The target is a DUF5082 domain-containing protein.

Target sequence: MLSKYYPEIMKIQLREFKRLSKAHEKAIERLMKMNEPDNMQSHTTQRYWQTHNKIEQCEKEMRTIIEELNELEKRFHWLDNLHQERFHFLTKDEELFKKITGLMDIYK

Starting minibinder sequence: PPPPSTTPTRRRRRRRRRKIIKAALEEYAFVFYILQQKRARAAEAAANGDSEEYEELLQQIEEAQESMEFFQRLVKKLQ

Here is the predicted structure of the unmutated complex.
Amino acid sequence: MLSKYYPEIMKIQLREFKRLSKAHEKAIERLMKMNEPDNMQSHTTQRYWQTHNKIEQCEKEMRTIIEELNELEKRFHWLDNLHQERFHFLTKDEELFKKITGLMDIYK
Amino acid sequence: PPPPSTTPTRRRRRRRRRKIIKAALEEYAFVFYILQQKRARAAEAAANGDSEEYEELLQQIEEAQESMEFFQRLVKKLQ
């Protein structure tokens, strides 16, 4: 059952989000230093744009992970409901279901 | 001497990923089986003129297809 791995799948996504959050924070700090009056002469337009683009990319990737986490929750809830129906359904065609799942094991 | 912890941790993560992939493929096969049964039932509902059941089954078929695509994306991400 895939649902038994839900915490591990969620941890994979949260670990990636945490990495991005740290990179985002560092990029914001770098941009703030570039905008300080004492440092205005120490950066180029290219460096400013690169830092700004890094911030935007982190935000985009973080939003994508949030969307993926929301989809993960919906799909697992849907799947759990489907498995509750499967007990009724499997009593009618259990042999075919076992054949299909057996074929999936061959492709390990 | 540097600790060898990175190698065992890396191997353990690979084993867990393979288990998750296997479970996702099993759910894919299960949902595919359910999808085929709902398609057959939809054809029967259409033949019987049961438009309410037919529309309900079409929605369930779409949800099953979306879930199969989700499991494929999950497998791809973990490979």

All structures and binding outcomes here come from computational prediction, and none has been measured.

Problem. How does K77H, in the binder's second helix, compare with the starting design, our first baseline?

Solution. It is predicted to be deleterious. Lys77 hydrogen-bonds to and lies against the target's Gln13, and forms a salt bridge with its Glu68. With histidine, the binder cannot be placed confidently. A shorter, mostly uncharged side chain probably makes a poor substitute for lysine's long reach.

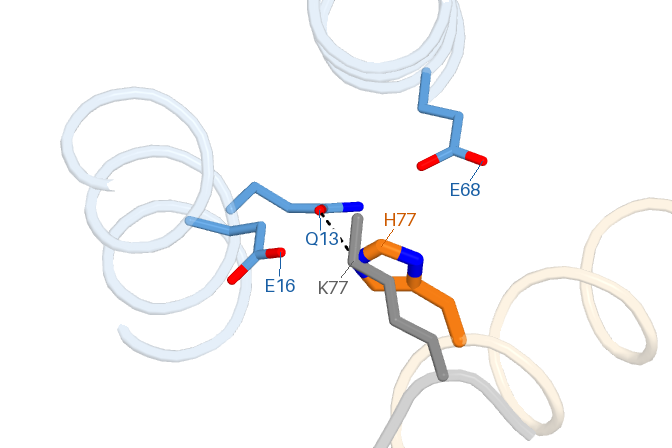
K77H near the target's Gln13, Glu16 and Glu68, with the old side chain gray, the new one orange and target residues blue. These views use one predicted model apiece and draw its polar contacts as dashes; a bond that most other predictions lack is treated as absent in the text.

Problem. What happens with A29I/S67W, one mutation in each helix?

Solution. The pair is predicted to be deleterious, and the binding arrangement becomes uncertain. In the baseline, Ala29 has no consistent contact, while Ser67 sits against the target's Trp78. Tryptophan may be too bulky for serine's place, though this design cannot separate the mutations.

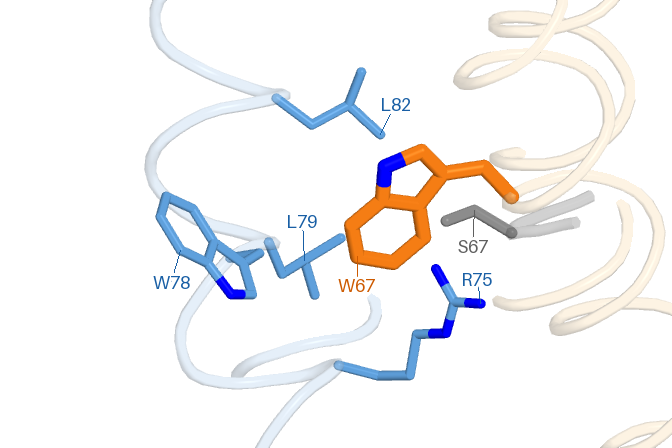
S67W with the target's Arg75, Trp78, Leu79 and Leu82.

Problem. What does reversing a first-helix charge with K22E do?

Solution. The reversal is predicted to be neutral. Neither lysine nor glutamate makes steady contact with the target, which probably explains why the charge matters little here. The baseline stays.

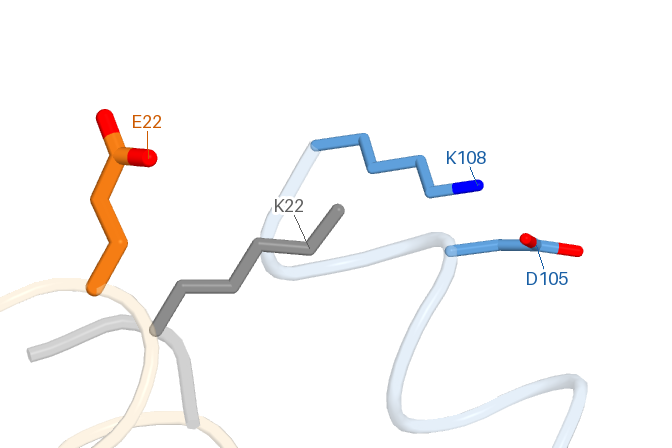
K22E with the target's Asp105 and Lys108.

Problem. How does the first-helix pair L25F/Y33V fare?

Solution. Its effect is predicted to be neutral. Neither original residue touches the target consistently, whereas Phe25 meets the target's Met104 and Val33 its Leu96 and Phe97. These nonpolar pairings look chemically suitable, yet bring no computed advantage and are not kept.

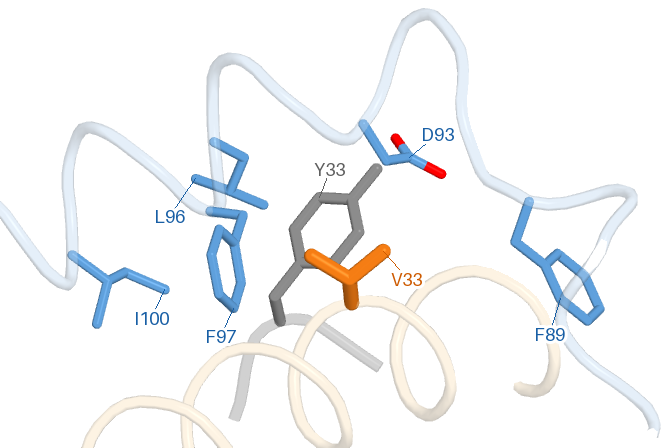
Y33V with the target's Phe89, Leu96 and Phe97.

Problem. What follows from removing a charge from each helix with K22L/E66T?

Solution. This design is predicted to be neutral. Leu22 only grazes the target's Met104, where lysine had no steady partner. Thr66 gives up glutamate's salt bridge to the target's Arg75, merely brushing that residue and Glu71. The binder's Lys77 also loses its bridge to the target's Glu68. Both bridges therefore seem dispensable, and the baseline is unchanged.

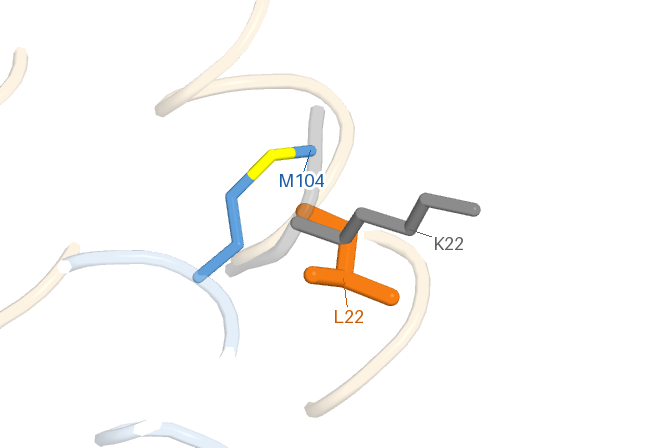
K22L beside the target's Met104, with the old binder overlaid on the new pose.

Problem. What is the effect of K38F in the first helix with E63Q in the second?

Solution. Together they are predicted to be beneficial, and become the baseline. Lys38 only skims the target's Glu85, and Phe38 just as lightly touches its Trp78 and Leu82. Gln63 keeps glutamate's packing against Trp78 and adds a hydrogen bond to the target's Arg75, while the binder's Gln60 gains one to Trp78. An amide can both donate and accept hydrogen bonds, which may suit this spot, but neither mutation can be credited alone.

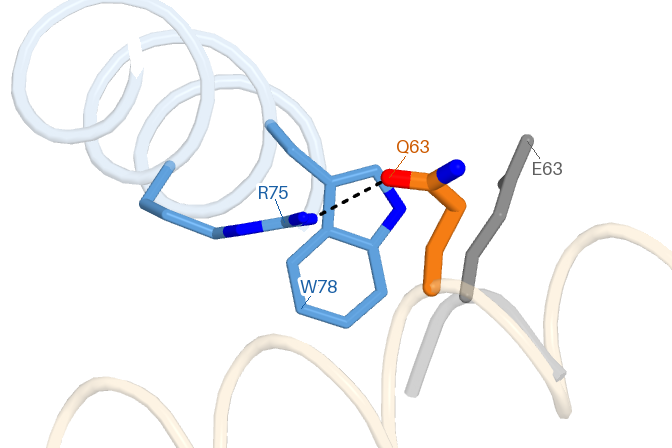
E63Q with the target's Arg75 and Trp78.

Problem. How does R16M, in the first helix, compare with that baseline?

Solution. R16M is predicted to be beneficial and is carried forward. Arg16 hardly reaches the target's Glu8, whereas Met16 rests against both Glu8 and Tyr5. The binder's Arg13 gains packing on the target's Arg15, and its Ile20 loses contact with Glu8. A flexible, nonpolar side chain probably covers the tyrosine ring better than a charged one does.

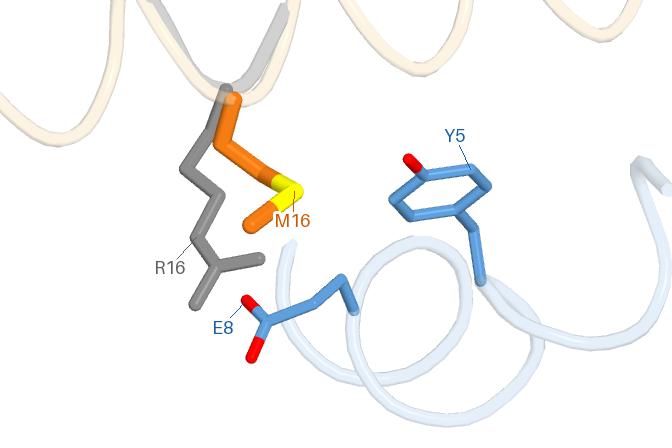
R16M with the target's Tyr5 and Glu8, the old binder overlaid on the new pose.

Problem. What comes of K19N in the first helix with A64H in the second?

Solution. The combination is predicted to be deleterious. Asn19 still touches the target's Tyr5 and His64 its Trp78, as the old residues do. Elsewhere, the binder's Gln60 loses its hydrogen bond to Trp78, and its Arg13 and Phe38 leave the target's Arg15 and Leu82, respectively. Histidine may crowd Trp78, or asparagine may cover Tyr5 less well than lysine.

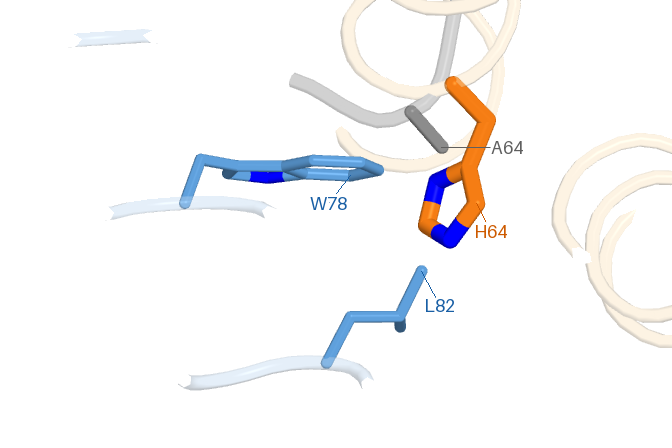
A64H with the target's Trp78 and Leu82.

Problem. How does the second helix respond to F71D/R73E?

Solution. These mutations are predicted to be strongly deleterious. The binder's Phe71 nestles against the target's Leu2 and Leu79, but Asp71 scarcely reaches Leu2. Glu73 has no stable partner, forfeiting arginine's salt bridge to the target's Glu71. The binder's Ala24 also leaves Leu2, and its Gln63 switches its hydrogen bond from the target's Arg75 to Trp78. Placing a carboxylate among leucines is probably costly, as may be placing one near glutamates.

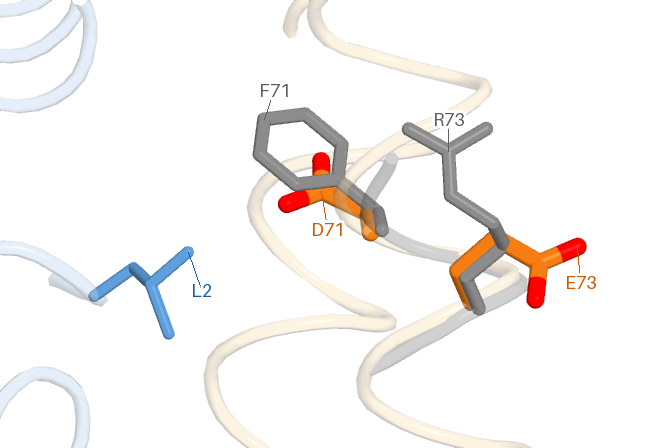
F71D/R73E with the target's Leu2, the old binder overlaid on the new pose.

Problem. What does K19Q/E27A do in the first helix?

Solution. It is predicted to be deleterious. Gln19 retains lysine's contact with the target's Tyr5. Glu27 hydrogen-bonds to the target's His83 and Leu2 backbone and lies against Leu2, Leu79 and His83, but alanine keeps only the Leu2 packing. The binder's Phe30 picks up Leu79 as its Phe71 loses it, and its Leu74 leaves Leu2. Removing glutamate's polar anchor is a plausible cause, although K19Q may contribute.

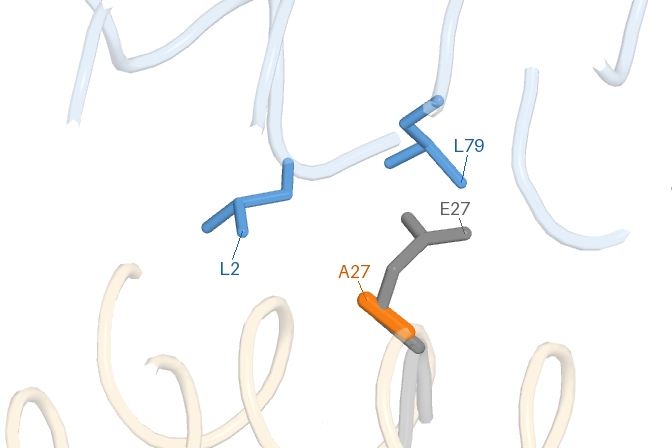
E27A with the target's Leu2 and Leu79, the old binder overlaid on the new pose.

Problem. What happens when K22E is combined with S67Y in the second helix?

Solution. The result is predicted to be strongly deleterious, with no reliable placement of the binder. In this baseline, Lys22 forms a salt bridge with the target's Asp105, which glutamate would repel. Still, K22E alone was neutral earlier, and both designs with an aromatic residue at binder position 67 lose a dependable pose. Crowding beside the target's Trp78 is the likelier explanation.

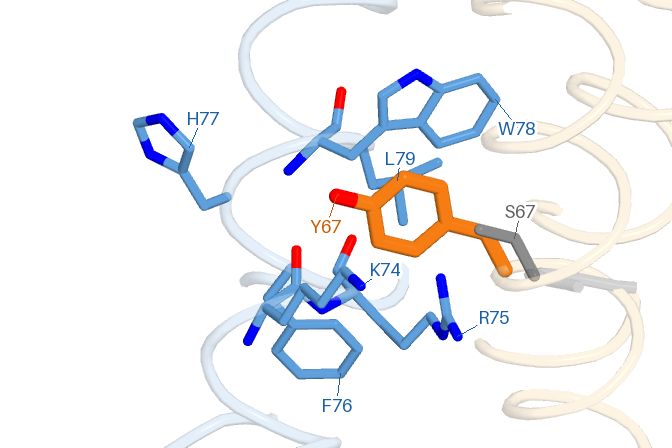
S67Y with the target's Arg75, Trp78 and Leu79, the variant overlaid on the earlier design's pose.

Problem. How does A24M/E66V, with a nonpolar replacement in each helix, fare?

Solution. The pair is predicted to be neutral and is not kept. Met24 extends alanine's contact with the target's Leu2 to Ile9. Val66 packs against the target's Arg75 instead of forming a salt bridge, and the binder's Gln63 and Ser67 gain hydrogen bonds to that arginine. Losses may offset this: the binder's Glu27 releases the Leu2 backbone, its Arg73 the target's Glu71, and its Arg13 the target's Arg15.

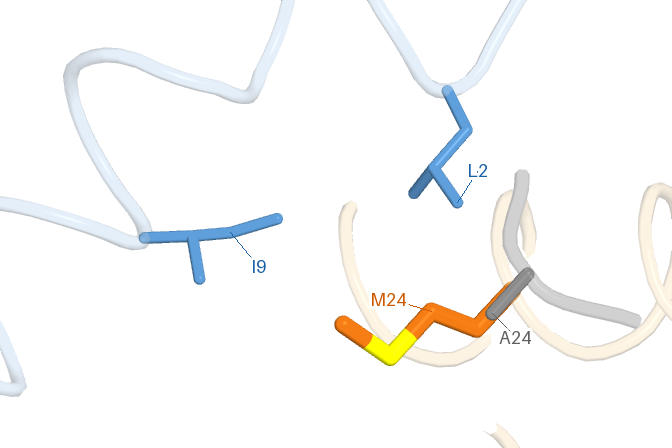
A24M with the target's Leu2 and Ile9.

Problem. What about A29D in the first helix with E66L in the second?

Solution. This design is predicted to be beneficial and becomes the baseline. Asp29 has no steady contact, where alanine brushes the target's Phe97. Leu66 trades the salt bridge for packing on the target's Arg75, which again gains hydrogen bonds from the binder's Ser67 and Gln63, the latter involving backbone. The binder's Arg73 moves from the target's Glu71 to Glu68, which Lys77 relinquishes, and Phe38 leaves the target's Leu82.

Leucine may suit arginine's hydrocarbon stem and sit better in a helix than the branched threonine or valine. However, the neutral valine design gains the same hydrogen bonds, and each of these designs carries another mutation, so the cause remains uncertain.

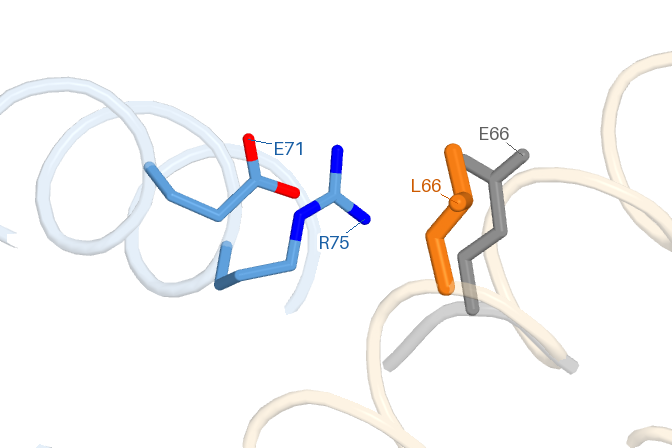
E66L with the target's Glu71 and Arg75.

Problem. What does adding a methyl group with S67T do in the second helix?

Solution. The addition is predicted to be neutral, so serine stays. Threonine preserves the hydrogen bond to the target's Arg75 and the packing on Trp78, though the binder's Phe71 loses the target's Leu79. A small hydroxyl-bearing side chain appears to fit either way.

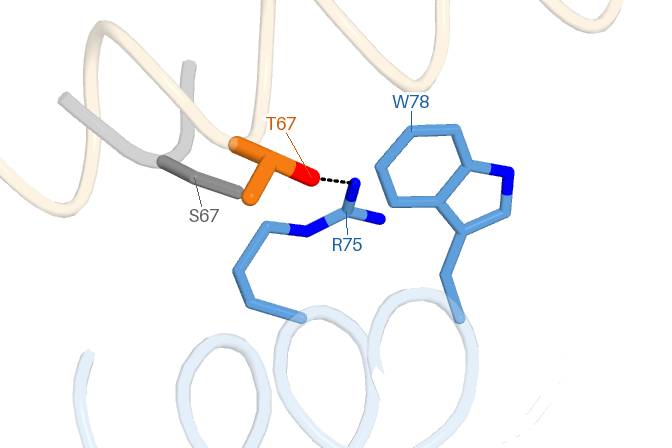
S67T with the target's Arg75 and Trp78.

Problem. How does shortening a first-helix side chain with K22A compare?

Solution. It is predicted to be neutral and is not adopted. Lys22 has no lasting contact in this baseline, nor does alanine, suggesting that the earlier bridge to the target's Asp105 is incidental.

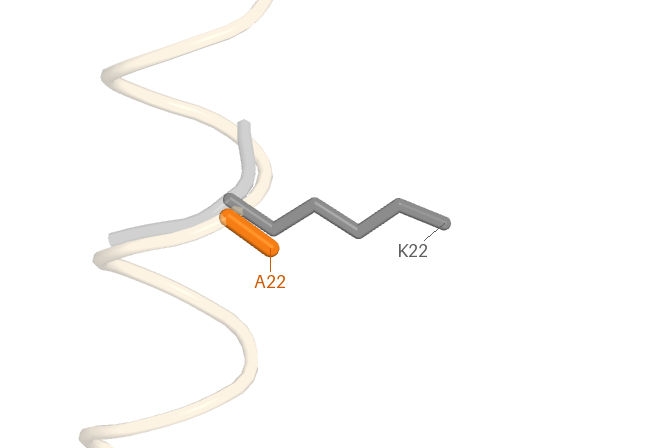
K22A, with no target residue near enough to draw.

Problem. What does adding a hydroxyl with F70Y do in the second helix?

Solution. This mutation is predicted to be neutral, leaving the baseline in place. Both rings lie against the target's Glu71, Leu72 and Arg75. The hydroxyl finds no new partner, so the ring presumably does the work.

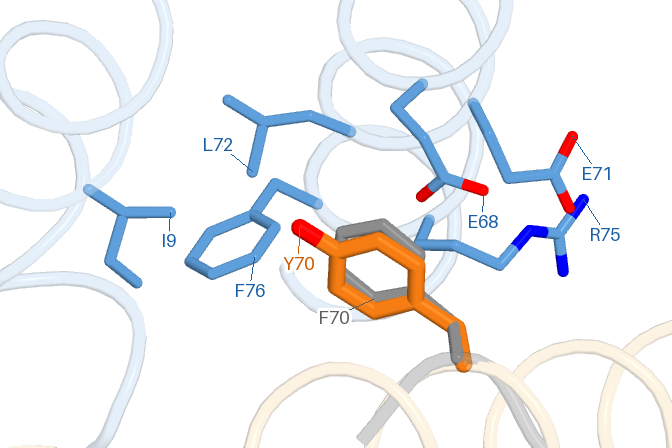
F70Y with the target's Glu71, Leu72 and Arg75.

The best design overall carries R16M/A29D/K38F/E63Q/E66L. Its interface is modelled confidently, and it is predicted to be a large improvement on the start.

Final sequence: PPPPSTTPTRRRRRRMRRKIIKAALEEYDFVFYILQQFRARAAEAAANGDSEEYEELLQQIEQAQLSMEFFQRLVKKLQ

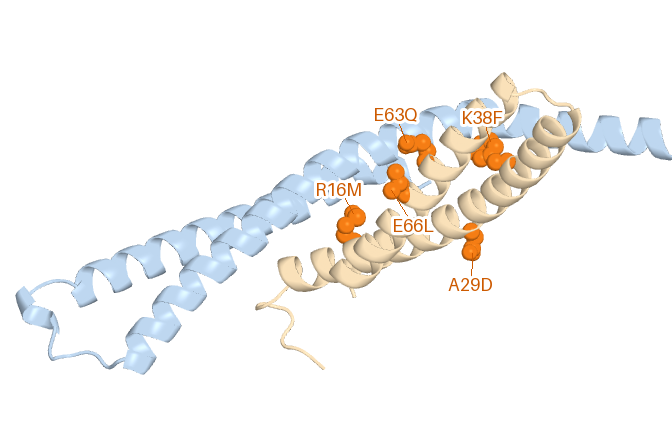
The final complex, with the target pale blue, the binder pale orange and side chains that differ from the start as orange spheres.

The predictions favor nonpolar cover for the target's Leu2, Tyr5, Ile9 and Leu79, supplied by the binder's Met16, Ile20, Ala23, Ala24, Phe71 and Leu74, with Phe30 and Ile34 over the target's Leu82. Around the target's Arg75 and Trp78, they favor glutamine at binder position 63, a small residue at 64, serine or threonine at 67, leucine at 66 and an aromatic ring at 70. They also favor keeping the binder's polar anchors: Glu27 for the target's His83 and Leu2 backbone, Lys77 for its Gln13, and Arg73 for its nearby glutamates. Binder position 22 appears tolerant.

Histidine at binder position 77 is disfavored. On evidence from paired mutations only, so are aromatic bulk at 64 or 67, acids at 71 and 73, alanine at 27 and perhaps replacing Lys19.